Q: How does a small helical binder cover a patch of greasy side chains ringed by charges? That is the problem at this site on the cellobiose-specific EIIA component of the PTS system.

Target: MAEEQTKEVEASLETIMGLIVNGGNAKSSAFEAIKAAKEGDFETADAKLKEADNFLTEAHNSQTSMLTAEAQGEHTHVSLLLVHSQDHIMNAITFRDLAGEVVDVYRRLAADEAK

Starting minibinder: MSEEERQFREFLETPEGRILVQLMGEVLGFLLEHGASDEEIEEVARAFLRYFRRAFREAVRRQ

Backbone model:
Amino acid sequence: MAEEQTKEVEASLETIMGLIVNGGNAKSSAFEAIKAAKEGDFETADAKLKEADNFLTEAHNSQTSMLTAEAQGEHTHVSLLLVHSQDHIMNAITFRDLAGEVVDVYRRLAADEAK
Amino acid sequence: MSEEERQFREFLETPEGRILVQLMGEVLGFLLEHGASDEEIEEVARAFLRYFRRAFREAVRRQ
């Protein structure tokens, strides 16, 4: 009884921390994309945006796995932490979108300068 | 102030709006720290404004 509850909490907490880490990594990569674009290095900017997308994909896969475990009867005292981790992922997704807009701005400015 | 402008200000106080404003501040702050010119800041701010207007219009449609 106690071991099952401990295991369920432990698995949920590990997944939640993974979501937070992947969200942070995605934002970090998106910042690197902005920096590269400002410097005119669009190959690096695009690679960093793809890297950010990979972290967000890993976060999404972890969320799907957690929903499957919950559907199988995992009971969680970490539901507030799960909500918090969702906020982190939504923040990172939105930031990645905005970073893409910034990269596009620099790409257009660079194209105008080449004229 | 128009009704639409008042509703937009209310949107900025919603969870979605606060996230957008926070992220805008993070990006613009980063650019300023890295020596972004006035032109770069204006172009990025203009792109963010277009993004915010889409988000605002979507929020109004849901209400």
């Amino acid at each position: 009884m106690a071991e099952e509850q401990t295991k369920e909490v432990e698995a949920s907490l590990e997944t939640i921390m993974g979501l937070i880490v992947n969200g942070g990594n995605a934002k970090s990569s998106a910042f690197e994309a902005i920096k590269a674009a400002k410097e005119g290095d669009f190959e690096t900017a695009d690679a960093k945006l793809k890297e950010a997308d990979n972290f967000l994909t890993e976060a999404h896969n972890s969320q799907t796995s957690m929903l499957t475990a919950e559907a199988q009867g995992e009971h969680t005292h970490v539901s507030l932490l799960l909500v918090h981790s969702q906020d982190h992922i939504m923040n990172a997704i939105t930031f990645r979108d905005l970073a893409g807009e910034v990269v596009d701005v620099y790409r257009r400015l660079a194209a105008d300068e080449a004229k | 102030m128009s009704e639409e402008e008042r509703q937009f200000r209310e949107f900025l106080e919603t969870p979605e709006g606060r996230i957008l404003v926070q992220l805008m501040g993070e990006v613009l702050g980063f650019l300023l720290e890295h020596g972004a010119s006035d032109e770069e800041i204006e172009e990025v701010a203009r792109a963010f404004l277009r993004y915010f207007r889409r988000a605002f219009r979507e929020a109004v449609r849901r209400q």

A: It has to bury nonpolar surface while leaving charged groups a partner or access to water. Every structure and outcome here is computed, and nothing is measured. Each step changes the parent, meaning the best binder so far, and is compared with it.

Q: What does E to L at position 40 do?

A: Binder E40, on helix 3, forms a salt bridge with target K38 and both touches and hydrogen-bonds to Y106. The change is predicted to be deleterious. No reliable complex emerges, plausibly because leucine can make neither polar bond.

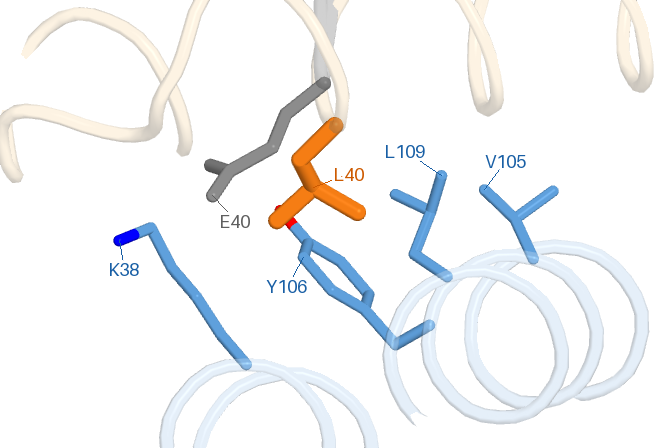
E to L at position 40, with the old side chain gray, the new one orange, and target residues including K38 and Y106 blue. The close-ups each come from a single predicted structure, whose polar contacts are dashed; the text follows the consensus of the predictions, so the two can differ.

Q: And L to E at position 23?

A: Binder L23, on helix 2, rests against target T94, F95 and L98. The variant underperforms in silico. Its placement is uncertain, and the cost of burying a charge is a likely cause.

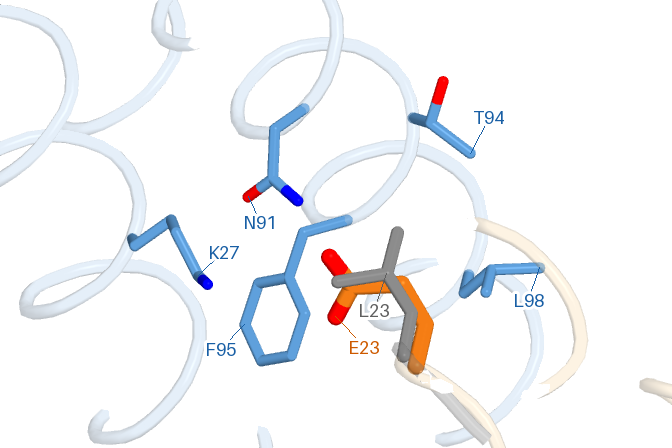
L to E at position 23, near target T94, F95 and L98.

Q: What about V to Y at position 27, H to D at 34 and E to Y at 40?

A: Binder V27 touches target I34 and F95, binder H34 has a backbone hydrogen bond with target K38, and E40 links to target K38 and Y106. The predicted effect is negative. With no dependable arrangement to inspect, crowding and lost polar bonds are both possible causes.

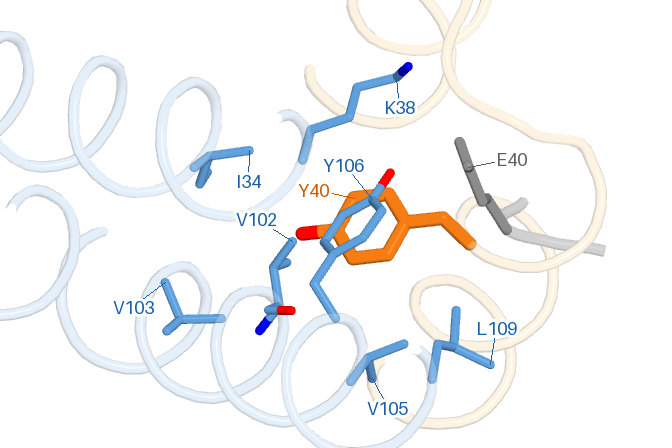
E to Y at position 40, near target K38 and Y106.

Q: Take L to Q at position 20, E to Q at 26 and L to V at 31.

A: Along binder helix 2, L20 grazes target T94, E26 pairs with target K27, and L31 leans on target Y106. The trio is predicted to be damaging. Docking becomes uncertain, perhaps because a charge and some nonpolar surface disappear together.

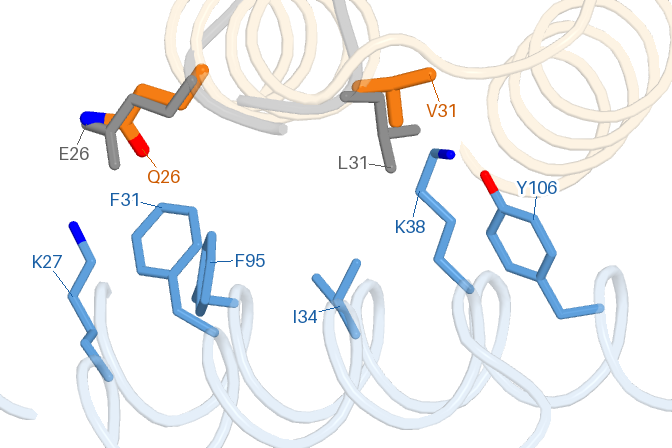
E to Q at position 26 and L to V at 31, with target K27 and Y106.

Q: How does F to L at position 48 fare?

A: Binder F48, on helix 3, contacts target L98 and V102. The variant greatly outperforms the start in silico and becomes the parent. L48 keeps only target L98, while binder L23 trades target L98 for N91 and binder V27 loses target I34. These contacts do not explain the gain, though a smaller side chain may let the helices seat more comfortably.

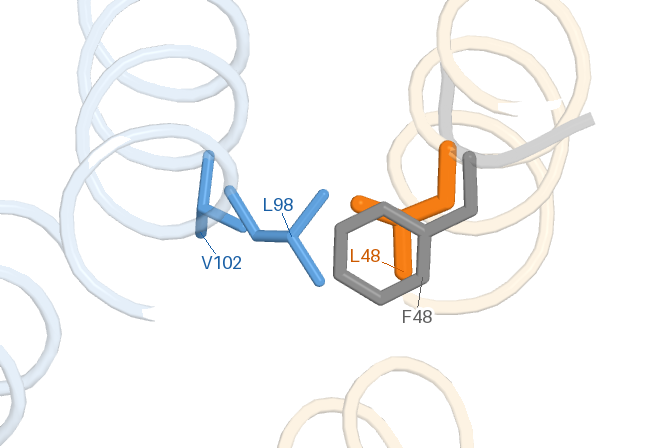
F to L at position 48, beside target L98 and V102.

Q: What comes of V to Y at position 27 with G to E at 35?

A: Binder V27 now touches target F95, and G35, in a binder loop, brushes target K38. The modelled interface deteriorates sharply, leaving no trustworthy placement. Tyrosine may be too large, or the loop may need glycine's flexibility.

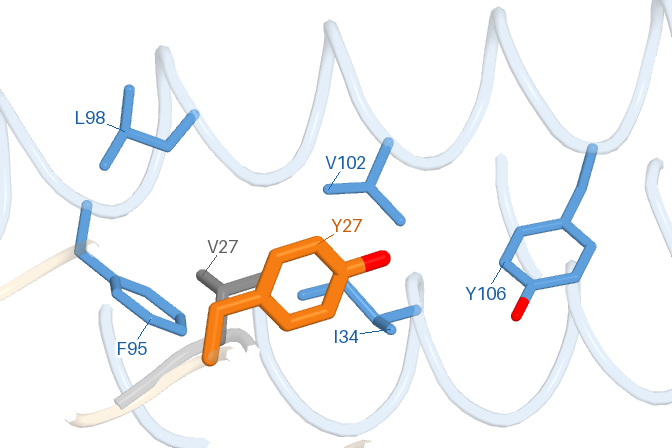
V to Y at position 27, among target I34, F95 and L98.

Q: And L to I at position 31?

A: Binder L31 lies against target Y106. The change is predicted to be strongly deleterious, and the binder finds no clear seat. Since the two residues are isomers, shape probably matters: isoleucine branches nearer the backbone.

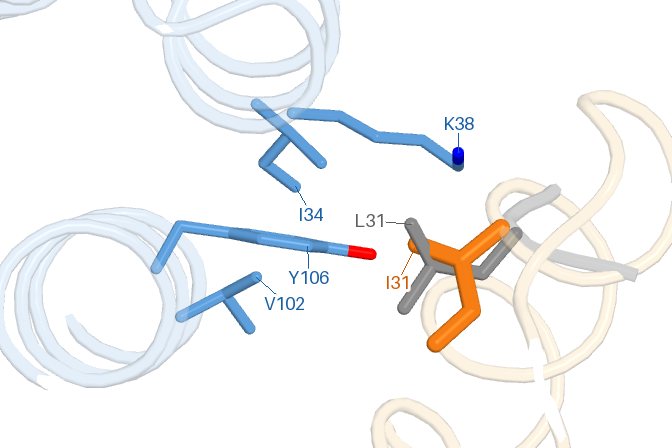
L to I at position 31, near target I34 and Y106.

Q: What about L to R at position 23?

A: Binder L23 touches target N91, T94 and F95. The predicted effect is strongly negative, with no convincing complex. As with glutamate, a charge seems ill suited to this partly nonpolar spot.

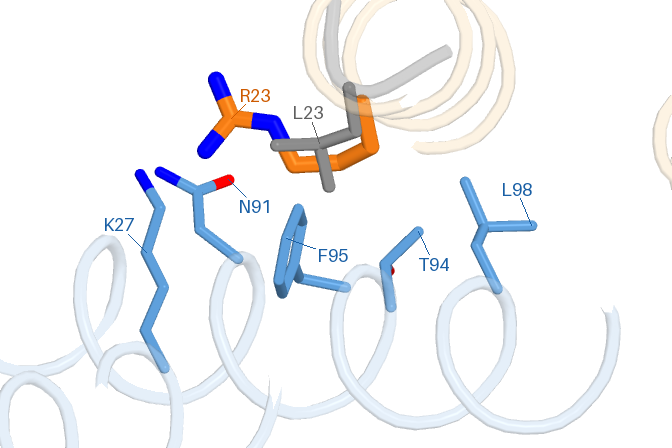
L to R at position 23, facing target N91, T94 and F95.

Q: And L to V at position 48?

A: Binder L48 meets target L98. Valine underperforms by a wide margin in silico, and the docking is unresolved. Smaller is therefore not always better: leucine may offer enough reach without phenylalanine's bulk, and it favors helices more than valine does.

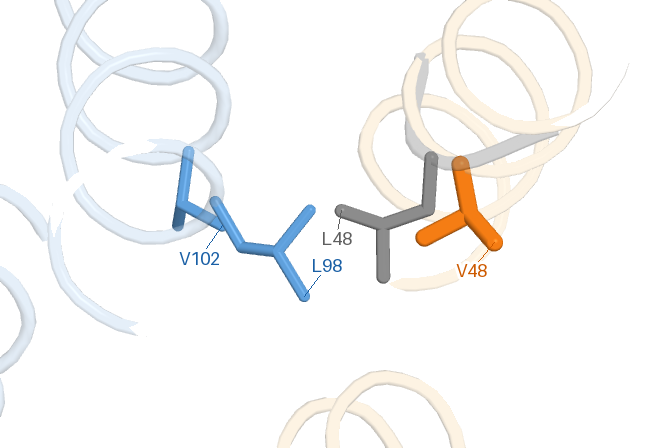
L to V at position 48, beside target L98 and V102.

Q: What follows from I to R at position 19 with A to Q at 55?

A: Binder I19, on helix 2, touches target T94, while A55, on helix 3, has no lasting partner. The pair is predicted to be beneficial, and both changes enter the parent. R19 forms a salt bridge with target D87, hydrogen-bonds to N91 and lies along M90, N91 and T94. Q55 stays unengaged, so arginine's long stem and charged tip are the likelier explanation, although neither change is tested alone.

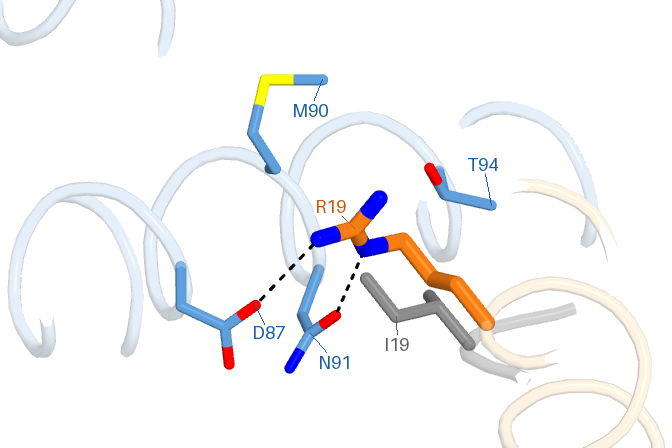
I to R at position 19, with target D87, M90, N91 and T94.

Q: Take V to I at position 27, E to R at 39 and Y to N at 51.

A: Binder V27 touches target F95. On helix 3, E39 has no stable contact, and Y51 hydrogen-bonds to target D97 while resting on L98 and E101. The modelled interface improves, making this the parent. I27 reaches target I34, F95, L98 and V102, N51 hydrogen-bonds to target E101, and R39 skims target L109. Binder L20 and F52 also gain target L98, while L23 loses target N91. Fuller nonpolar packing may be responsible, but the credit cannot be divided.

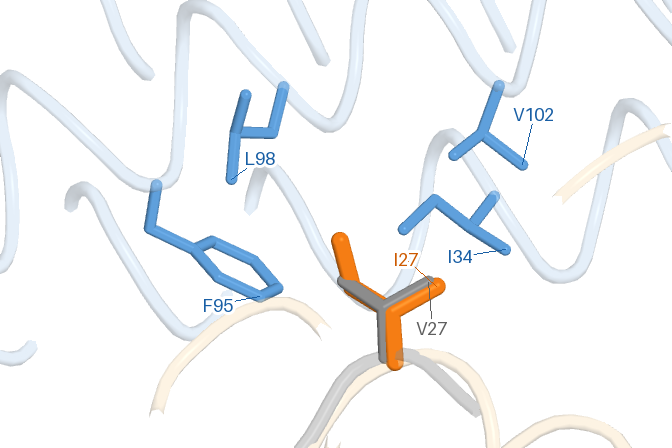
V to I at position 27, among target I34, F95, L98 and V102.

Q: How about E to L at position 26, I to F at 27 and L to S at 31?

A: Binder E26 pairs with target K27, I27 sits in that nonpolar cluster, and L31 meets target Y106. The combination is predicted to be severely damaging. No reliable complex remains, and a lost salt bridge, an oversized ring or reduced packing could each contribute.

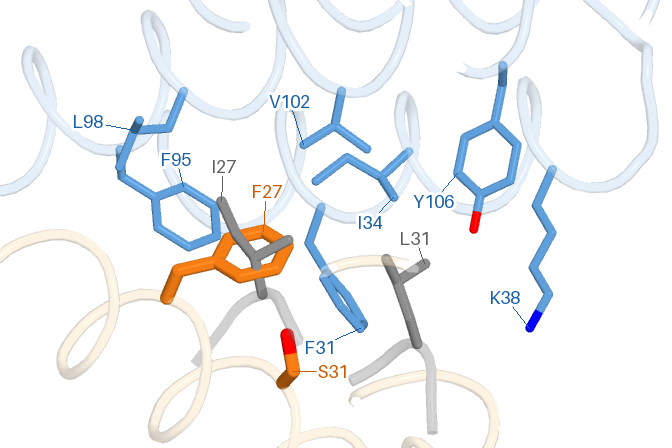
I to F at position 27 and L to S at 31, near target F95 and Y106.

Q: And I to R at position 27 with F to Y at 30?

A: Binder I27 occupies the same cluster, and F30, a turn along, covers target F31, I34 and K35. This variant heavily underperforms in silico and cannot be placed with confidence. Burying arginine is the likelier problem, though tyrosine's hydroxyl may add to it.

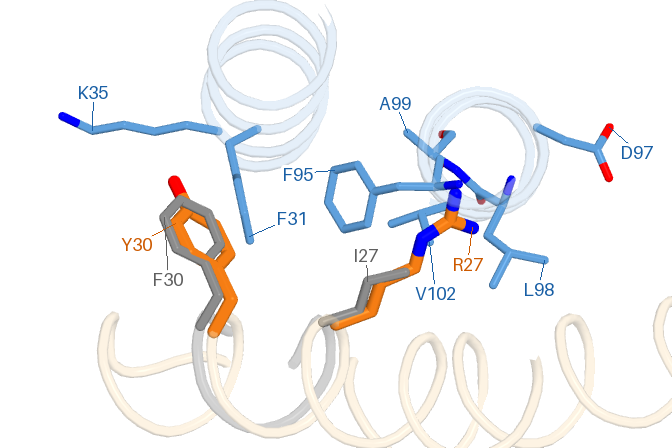
I to R at position 27 and F to Y at 30, with target F31, K35, F95 and L98.

Q: What does L to W at position 23 do alongside F to V at 52?

A: Binder L23 touches target T94 and F95, and F52, on helix 3, touches target L98. The predicted effect is negative. W23 adds target K27, N91 and L98, and other positions gain contacts too. However, V52 disengages, and binder R19 loses target D87, M90 and T94. Tryptophan may displace the neighboring arginine, so extra contacts need not mean a better fit.

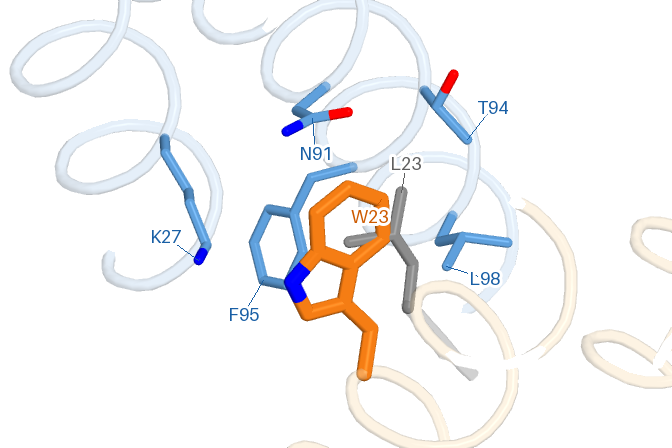
L to W at position 23, near target K27, N91 and F95.

Q: Consider L to I at position 31, R to S at 39 and L to N at 48.

A: Binder L31 and L48 meet target Y106 and L98 respectively, and R39 just reaches target L109. Together the changes are predicted to be highly deleterious, with no settled arrangement. Isoleucine at 31 already underperforms alone in an earlier parent, and a polar asparagine facing target L98 may compound that.

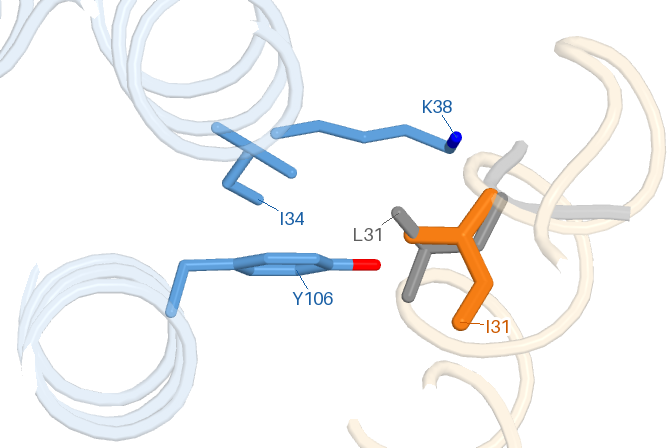
L to I at position 31, with target I34, K38 and Y106.

Q: What about L to P at position 23, E to I at 40 and R to N at 50?

A: Binder L23 contacts target T94 and F95, E40 bonds to target K38 and Y106, and R50 sits near the like charge of target R108. The modelled interface deteriorates greatly. P23 touches target F95 and L98, I40 keeps only nonpolar contact with target Y106, and N50 has no steady partner. Binder R19 also loses its polar bonds to target D87 and N91. A proline-distorted helix and the missing bonds probably outweigh any relief of repulsion.

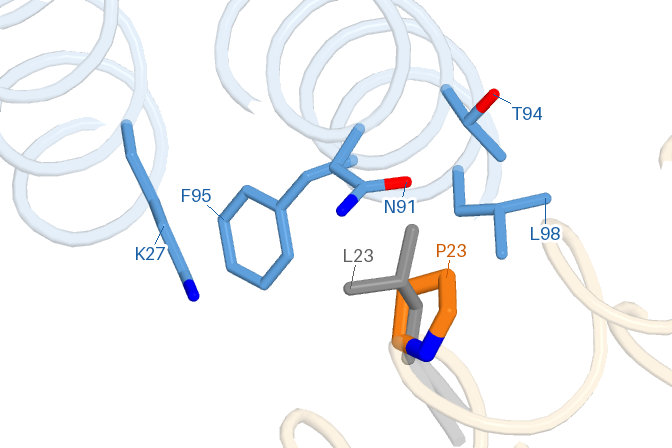
L to P at position 23, near target T94, F95 and L98.

Q: Which design is best overall?

A: It is the parent from step 11, which far outperforms the start in silico and has a confidently predicted interface. It carries R19, I27, R39, L48, N51 and Q55.

Final binder: MSEEERQFREFLETPEGRRLVQLMGEILGFLLEHGASDREIEEVARALLRNFRRQFREAVRRQ

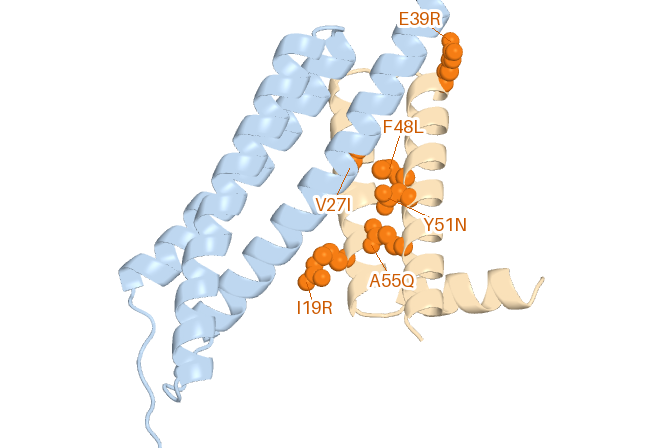
The final complex, with the target pale blue, the binder pale orange, and side chains that differ from the start as orange spheres.

Q: So what does this target want from a binder?

A: The predictions favor medium-sized aliphatic side chains at the center: binder L23 against target T94 and F95, I27 among target I34, F95, L98 and V102, L31 on target Y106, and L48 on target L98. Binder L20, F30 and F52 extend that nonpolar face.

Around it, they favor matched polar partners: binder R19 for target D87 and N91, E26 for target K27, E40 for target K38 and Y106, and N51 for target E101. The final model also pairs binder E43 with target R108 and binder R54 with target E101. Among these polar positions, only 40 is tested alone.

The predictions argue against charge at 23, leucine at 40, isoleucine at 31, and valine or phenylalanine at 48. With less certainty, because the changes come in combinations, they also disfavor aromatic or charged residues at 27 and tryptophan or proline at 23.